# Side Chains at an Interface: A Minibinder Against tRNA-guanine(15) Transglycosylase

The target is tRNA-guanine(15) transglycosylase from Methanocella, possibly a single domain of it.

Target sequence: MLERMRIIADYQFGKGAGKALFQDSVTFTLSRTGRVRQIVEGDRRIATVRANDGFLILSTYGGEKLKAVLPFPQKRVVMNDDAAPFVAKGKTAFCKFVVSCDPEIRAFEEVLLVDKDDNLLATGQALLAAPEIMAFRRGPAVNVRYGVKGKEMAAVTADTDTTGGAPAT

Starting minibinder: DDDDDKLFRKFLKAVKKFFKKNKGSKKEFKKAVKKIAKKFVGEDDEYYEYYVEYGYSLVDDYMEKKKKQ

Folding the sequences together gives this model.
Amino acid sequence: MLERMRIIADYQFGKGAGKALFQDSVTFTLSRTGRVRQIVEGDRRIATVRANDGFLILSTYGGEKLKAVLPFPQKRVVMNDDAAPFVAKGKTAFCKFVVSCDPEIRAFEEVLLVDKDDNLLATGQALLAAPEIMAFRRGPAVNVRYGVKGKEMAAVTADTDTTGGAPAT
Amino acid sequence: DDDDDKLFRKFLKAVKKFFKKNKGSKKEFKKAVKKIAKKFVGEDDEYYEYYVEYGYSLVDDYMEKKKKQ
Repeated sequence: MLERMRIIADYQFGKGAGKALFQDSVTFTLSRTGRVRQIVEGDRRIATVRANDGFLILSTYGGEKLKAVLPFPQKRVVMNDDAAPFVAKGKTAFCKFVVSCDPEIRAFEEVLLVDKDDNLLATGQALLAAPEIMAFRRGPAVNVRYGVKGKEMAAVTADTDTTGGAPAT
Repeated sequence: DDDDDKLFRKFLKAVKKFFKKNKGSKKEFKKAVKKIAKKFVGEDDEYYEYYVEYGYSLVDDYMEKKKKQ
């Protein structure tokens, strides 16, 4: 399981991402069908596996680990000061407020939302490719999944029906 | 762009001022945010969407802060 998750992470985010995200100490939660659902380190969730394609959705903890290994600007969408507090709380990142981004971002990739100092604000899914994000002056650029100041589900004992901060699909 | 940014900051200030001067439910405050956003940019404006979403974030923050106090 660990090596497979590391291979997926390297494919999705770049070489070295797998080892950076998933240390030997990680544990796995499984779906009803026996597939990996979450990758956890201690009591902190790193990533969730998307059911439809097996790609990784990062928690803010996972986002910090990835940011530490990926050189700027890889996988970054850089937010201006006006939007940064809202994105940190999990609100949509709109094209108007993007200062710059990794030029290789494709639509529907998982990305890191950062402020101008490369501090993590959130993790999310790009809705547009980088050229579109930079050209548009309106509309959503990134669907934010988890803000660093938002709510996130606990990894192991998440029997809470309060789904504030839970990912939307 | 600089004028648009100043207008957005004025909108955020107007929303916060509304919270200080009024009492109401979360629903009522979100309705007021829509009305204020409409005044600043209009419902068909390309910026209305983020005025409303970010204004709603301020409502949520205000309500959470009041609960803790």

Every structure here is computed, and every effect reported comes from a structure prediction model's score for the interface, not from a measurement.

## Helix 3 beside F86 and K91

The first variant is S57E, made on the starting design, which serves as the first running best. The S57E variant of the binder is predicted to engage the target less strongly than the running best does. Position 57 lies on the binder's helix 3, where the small S57 rests against the target's F86 and K91. E57 keeps both neighbors, reaches the target's K89 as well, and forms a salt bridge with K91. On paper that is a gain, so the contacts alone do not account for the drop. One possible reason is that a charged side chain is a poor partner for the aromatic ring of F86, where a small serine fits without trouble. S57 stays.

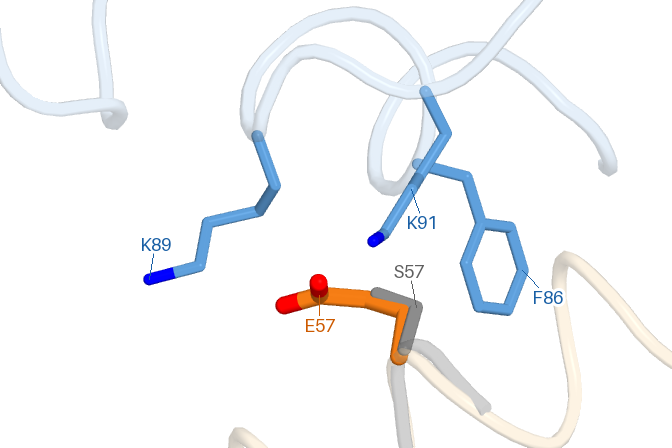
Close-up of S57E with the target's F86, K89 and K91; the old side chain is gray, the new one orange and the target's residues blue. The close-ups each come from a single predicted structure, whose polar contacts are dashed; some don't hold up in repeat predictions, and the text doesn't count them.

## The first turns of helix 1

The next variant is D5M. Annotation for D5M: predicted to be affinity-enhancing. Position 5 is near the start of the binder's helix 1. There D5 makes a salt bridge with the target's K96, but it also sits close to the target's D82, and two negative charges repel. M5 gives up the salt bridge and instead packs against K96 and F97 of the target. Nearby, the binder's D4 now forms a salt bridge with K96, so that lysine still has an acidic partner. The likely reason for the gain is that methionine removes the repulsion with D82 while offering F97 a nonpolar surface. M5 is carried forward into the new running best.

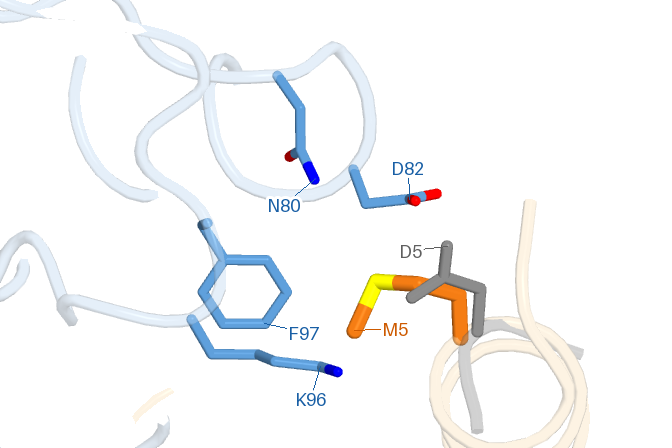
Close-up of D5M with the target's N80, D82, K96 and F97.

The following variant changes two residues of helix 1 at once, D4P and F8D. Here the pair is predicted to lower binding by a large margin. In the running best, the binder's D4 holds the target's K96 through a salt bridge, and the binder's F8 packs against the target's F97, ring against ring. With both mutations in place, the model no longer settles on a trustworthy placement of the binder, so there are no new contacts to read. A plausible reading is that the variant gives up a charge pair and an aromatic contact together: proline has no charge to offer K96, and aspartate is a poor match for F97. The two mutations were made together, so neither can be blamed alone. D4 and F8 both stay.

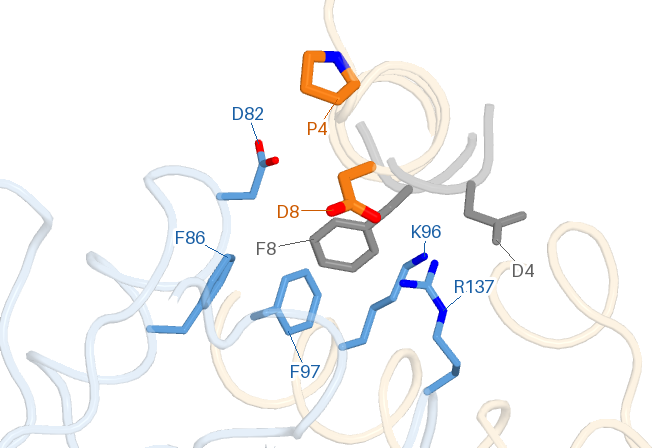
Close-up of D4P and F8D, laid onto the earlier design's pose, with the target's D82, F86, K96, F97 and R137.

## Helix 3 across the aromatic patch

The binder is next altered by Y54L and D61R, both on helix 3. Its grip on the target is thereby loosened, and by a wide margin, according to the prediction. Y54 is one of the best-connected residues in the binder. It packs against A83, F86, K91, F94 and F97 of the target, and its side chain hydrogen-bonds to the backbone of the target's T92. Further along the helix, D61 pairs with the target's K89. Once again the model gives no reliable pose for the variant, so what replaces these contacts is unknown. Leucine is nonpolar but has neither the ring nor the hydroxyl of tyrosine, and arginine would bring a positive charge toward the positive K89. Either loss could matter, and this variant cannot separate them. Y54 and D61 stay.

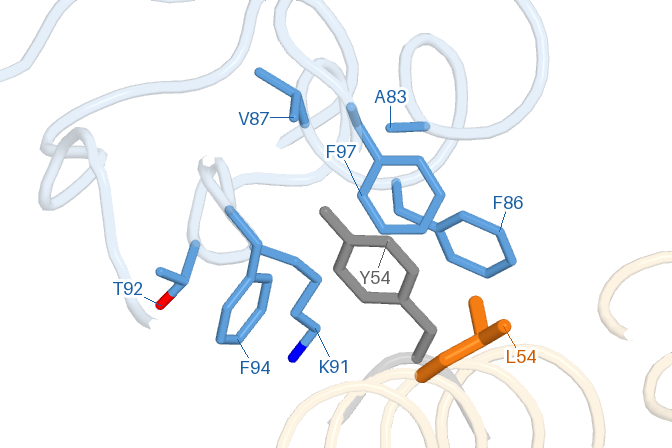
Close-up of Y54L, laid onto the earlier design's pose, with the target's A83, F86, V87, K91, T92, F94 and F97.

Two tyrosines near the start of helix 3 are changed next, Y47F and Y50M. The double variant of the binder is predicted to engage the target more strongly than the running best does. Before the change, Y47 makes only marginal contact with the target's K96 and R137, while Y50 packs against F94, K96 and F97. Afterwards, F47 packs against K96 and R138, and M50 keeps F94 and F97 but lets go of K96. Elsewhere the binder's R9 adds packing against the target's D82, while E49 loses its contacts with F94 and P140 and E53 loses its packing on T92. The contact list is therefore mixed, not a simple gain. One inference is that the less polar side chains suit the phenylalanines of this patch better, though the credit belongs to the pair. F47 and M50 are both carried forward.

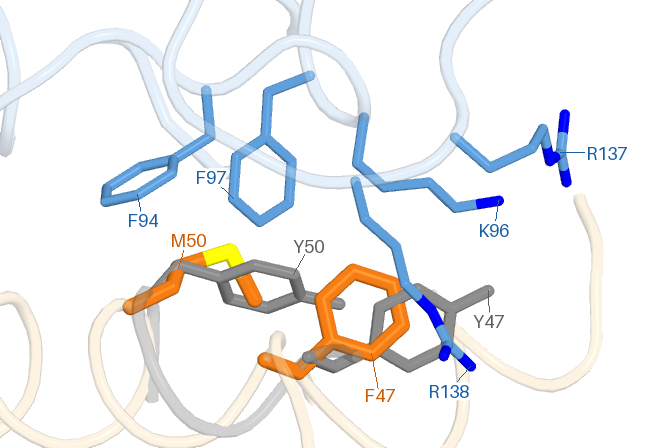
Close-up of Y50M and Y47F with the target's F94, K96, F97, R137 and R138.

The next variant combines K34R and K35R on helix 2 with F47D on helix 3. Annotation for K34R, K35R and F47D: predicted to be affinity-enhancing. Positions 34 and 35 have no lasting contact with the target either before or after, and lysine to arginine keeps the positive charge. Position 47 changes character entirely. F47 packs against the target's K96 and R138, whereas D47 forms salt bridges with both and still packs against R138. M50 regains its contact with K96, while the binder's D2 loses a salt bridge to K96, D4 loses packing on K96, and M5 loses packing on D82. The natural inference is that an acid suits a spot between two positively charged residues better than a ring does. F47D is the only one of the three with visible contacts, but it was not tested alone. All three mutations are carried forward.

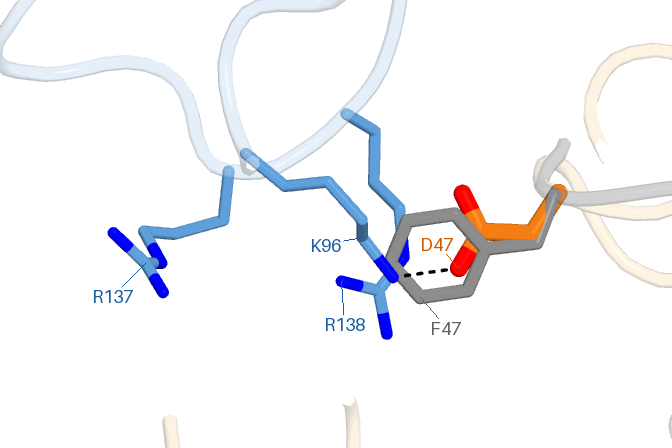
Close-up of F47D with the target's K96, R137 and R138.

M50E then tests one position by itself. Here M50E is predicted to lower binding, and by a large margin. In the running best, M50 packs against the target's F94, K96 and F97. E50 still touches F94, makes a salt bridge with K96, and hydrogen-bonds through its side chain to the backbone of the target's G139, but its contact with F97 is gone. The surroundings suffer too: the binder's D4 loses its salt bridge with K96, M5 its packing on K96, and E53 its packing on K91. Charge placed between two phenylalanines is probably the cost here, and the new polar contacts do not make up for it. The lesson is that a new salt bridge is not automatically a gain. M50 stays.

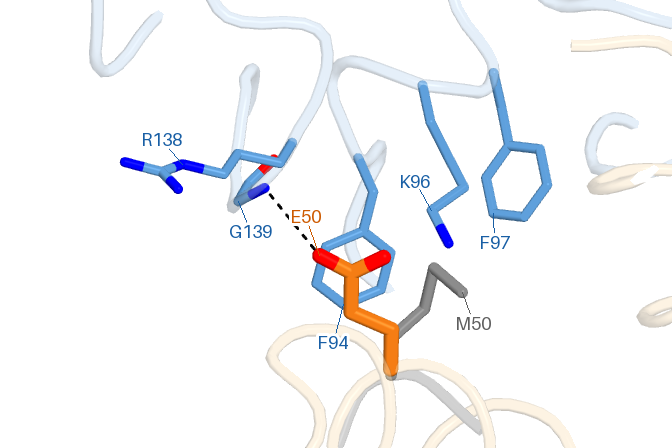
Close-up of M50E with the target's F94, K96, F97, R138 and G139.

## Charged edges and outward faces

The binder is altered by D4E on helix 1, K38R on helix 2 and D60E on helix 3. Its grip on the target is predicted to be kept about as it was. E4 holds the same two salt bridges as D4, with the target's K96 and R138. Position 38 has no steady contact with the target in either form. D60 only grazes the target's K91, while E60 forms a salt bridge with it. All three mutations preserve charge, which probably explains the small effect, and the added bridge to K91 brings no visible benefit. The running best is unchanged.

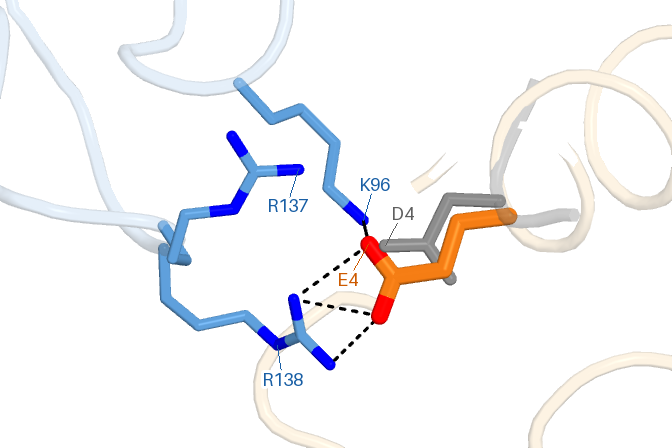
Close-up of D4E with the target's K96, R137 and R138.

K16R is a single mutation on helix 1. The K16R variant of the binder is predicted to engage the target about as strongly as the running best does. Neither K16 nor R16 makes steady contact with the target, and the charge is the same, so little change is to be expected. K16 stays.

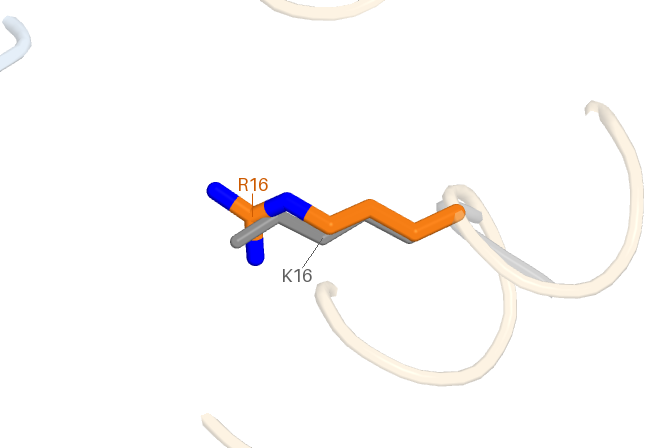
Close-up of K16R, with no target residue close enough to be drawn.

The next variant pairs F8W on helix 1 with D47Y on helix 3. Annotation for F8W and D47Y: predicted to be strongly affinity-reducing. F8 packs against the target's D82 and F97; W8 keeps both and adds F86. D47 gives up its salt bridges with K96 and R138, and Y47 instead packs against K96 and hydrogen-bonds through its side chain to the backbone of the target's R137. Around them, M5 gains packing on D82, R9 loses its packing on D82, and the binder's L12 loses its contact with F86. The missing negative charge beside K96 and R138 is a likely contributor, but the larger ring at position 8 may also be to blame, since it appears to take over F86 from L12. The variant does not separate the two. F8 and D47 stay.

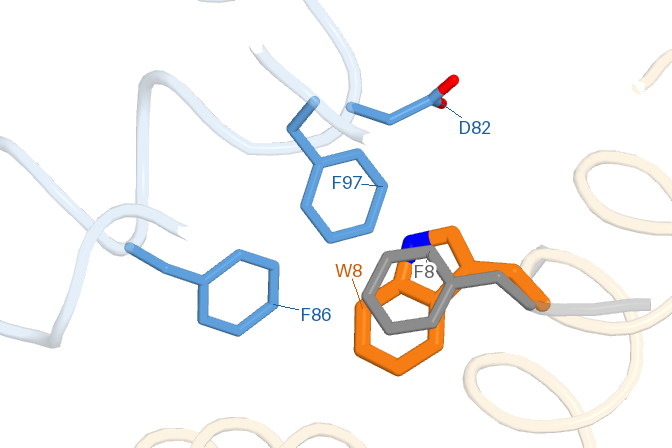
Close-up of F8W with the target's D82, F86 and F97.

K26E and E28A on helix 2 come next, together with K68A near the end of helix 3. Here the three mutations are predicted to keep binding steady. None of these positions has a lasting contact with the target, before or after. Even reversing a charge at position 26 leaves the prediction about where it was, which fits a surface that faces away from the target. The running best is unchanged.

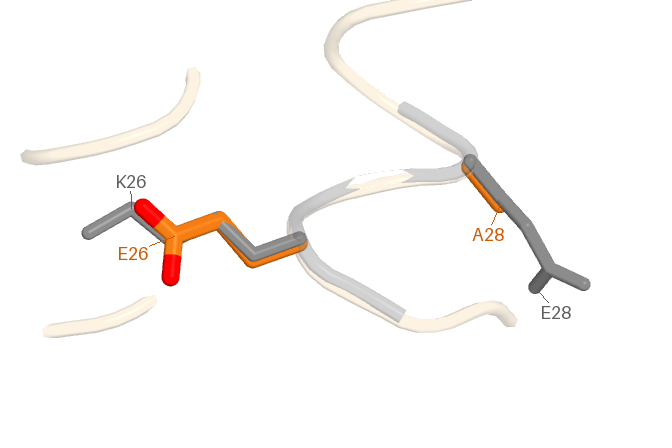
Close-up of K26E and E28A, with no target residue close enough to be drawn.

The binder is now altered by D4E alone. Its grip on the target is predicted to be kept about as it was. D4 makes salt bridges with the target's K96 and R138; E4 keeps both and adds one with R137. The extra partner brings no clear gain. Since the acid is retained, it seems that charge matters more here than side-chain length. D4 stays.

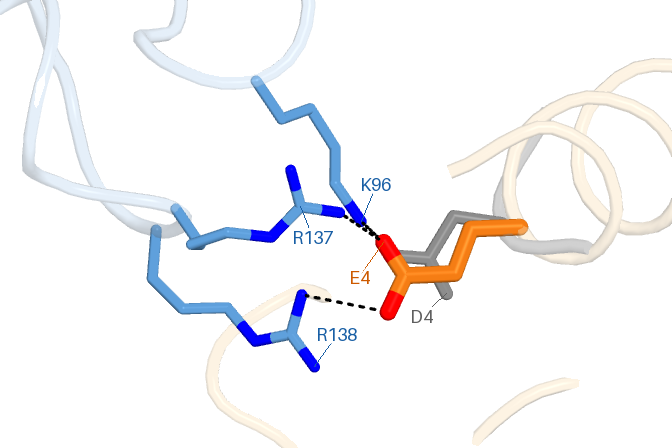
Close-up of D4E alone, with the target's K96, R137 and R138.

L7N, on helix 1, follows. The L7N variant of the binder is predicted to engage the target about as strongly as the running best does. Position 7 has no steady contact with the target as leucine or as asparagine, so swapping a nonpolar side chain for a polar one changes nothing visible at the interface. L7 stays.

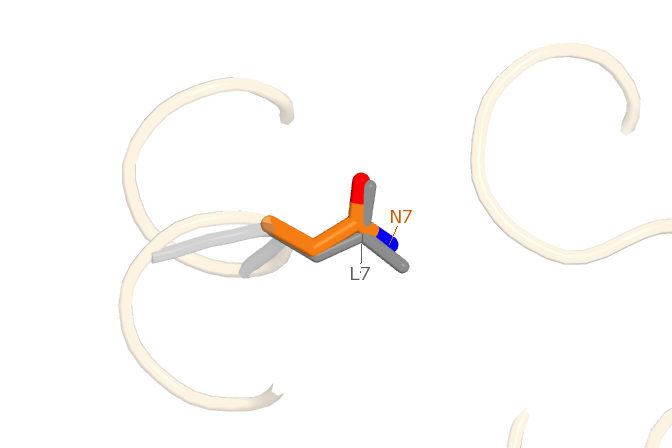
Close-up of L7N, with no target residue close enough to be drawn.

## The basic edge and the aromatic core together

This variant joins E46R in the loop before helix 3 with D47E and L58F on the helix itself. Annotation for E46R, D47E and L58F: predicted to be affinity-reducing. Position 46 packs against the target's R138 in both forms. E47 keeps its salt bridge with K96 but only packs against R138, where D47 bridges both. F58 rests on the target's F86, as L58 does. Elsewhere, M5 gains packing on D82 and D60 gains a salt bridge with K91, while D4 loses its salt bridge with K96, F8 its packing on D82, and S57 its packing on K91. A reasonable suspicion falls on R46, which sets a positive charge against the positive R138, but the three mutations cannot be told apart. E46, D47 and L58 stay.

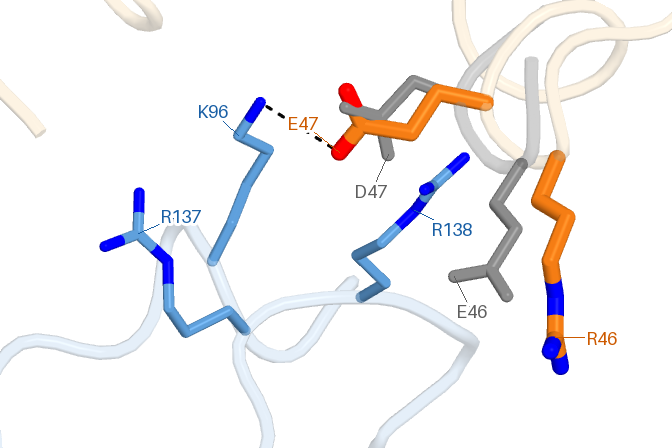
Close-up of D47E and E46R with the target's K96, R137 and R138.

Next come D4M and L12W on helix 1 with Y54W on helix 3. Here the three mutations are predicted to lower binding by a large margin. D4 bridges the target's K96 and R138, L12 packs against F86, and Y54 covers the aromatic patch and hydrogen-bonds to the backbone of T92. The model finds no dependable placement for the variant, so its contacts cannot be compared. One likely strain is size, with two bulky tryptophans introduced around the same F86, though the loss of the acid at position 4 may count as well. D4, L12 and Y54 stay.

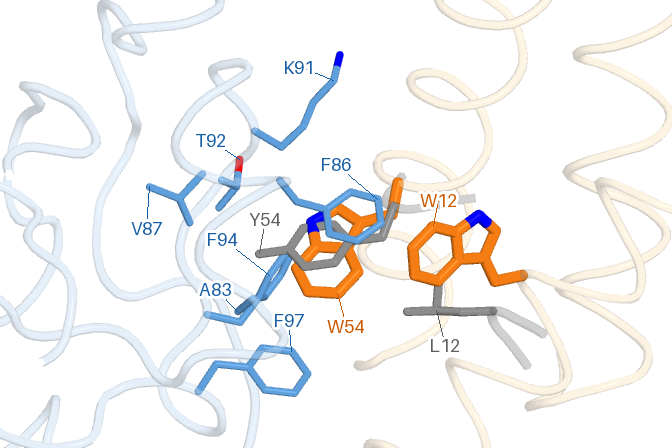
Close-up of Y54W and L12W with the target's A83, F86, V87, K91, T92, F94 and F97.

The binder is finally altered by D61E, on helix 3. Its grip on the target is predicted to be kept about as it was. D61 forms a salt bridge with the target's K89, while E61 hardly touches it. Losing that bridge costs nothing noticeable, which suggests that this pair, at the edge of the contact area, contributes little. D61 stays.

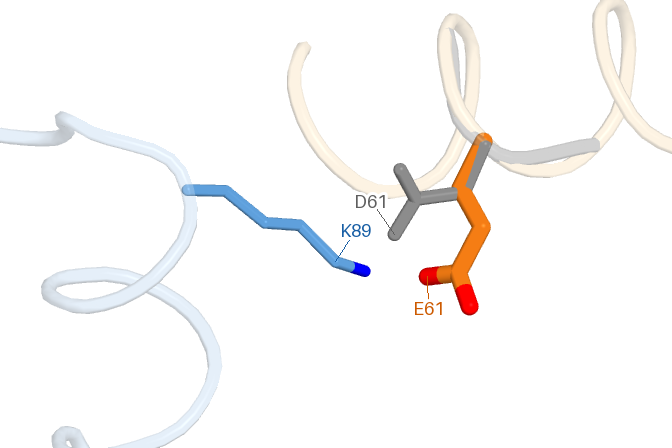
Close-up of D61E with the target's K89.

The overall best is therefore the variant that introduced K34R, K35R and F47D. Compared with the starting design it carries D5M, K34R, K35R, Y47D and Y50M, and its predicted binding is far stronger.

Final design: DDDDMKLFRKFLKAVKKFFKKNKGSKKEFKKAVRRIAKKFVGEDDEDYEMYVEYGYSLVDDYMEKKKKQ

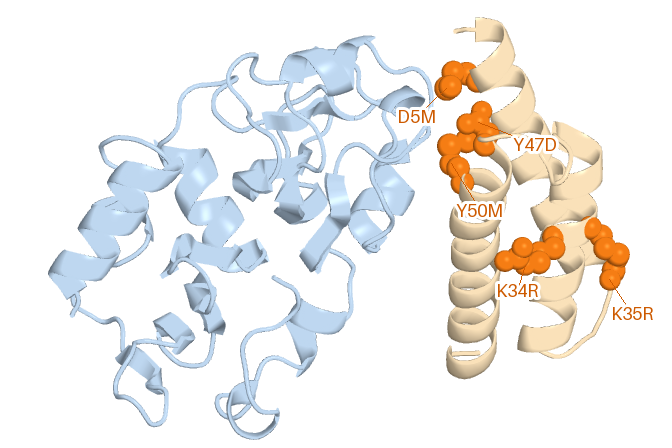
The whole final complex, with the target in pale blue, the binder in pale orange, and the side chains that differ from the start as orange spheres.

## What this target wants from a binder

The predictions favor a nonpolar and aromatic center with acids around it. At the center are the target's F86, F94 and F97. Position 50 wants a nonpolar side chain such as methionine; glutamate there, tested alone, is costly even with a salt bridge to K96. Position 54 is best left as tyrosine, and positions 8 and 12 as phenylalanine and leucine, though their replacements were tried only alongside other mutations. Position 57 favors a small serine over glutamate.

Around K96 and R138, the target wants negative charge. Position 4 accepts aspartate or glutamate equally well, and aspartate at 47 belongs to the best design, although no variant isolates it. Close to D82 the preference flips: at position 5, methionine is predicted to do better than an acid.

What to avoid, then, is a charge among the phenylalanines, an acid crowding D82 and, more tentatively, a positive charge facing K89 or R138. Extra salt bridges at the rim, as at positions 60 and 61, seem to matter little, and so do changes at positions that never touch the target, such as 7 and 16.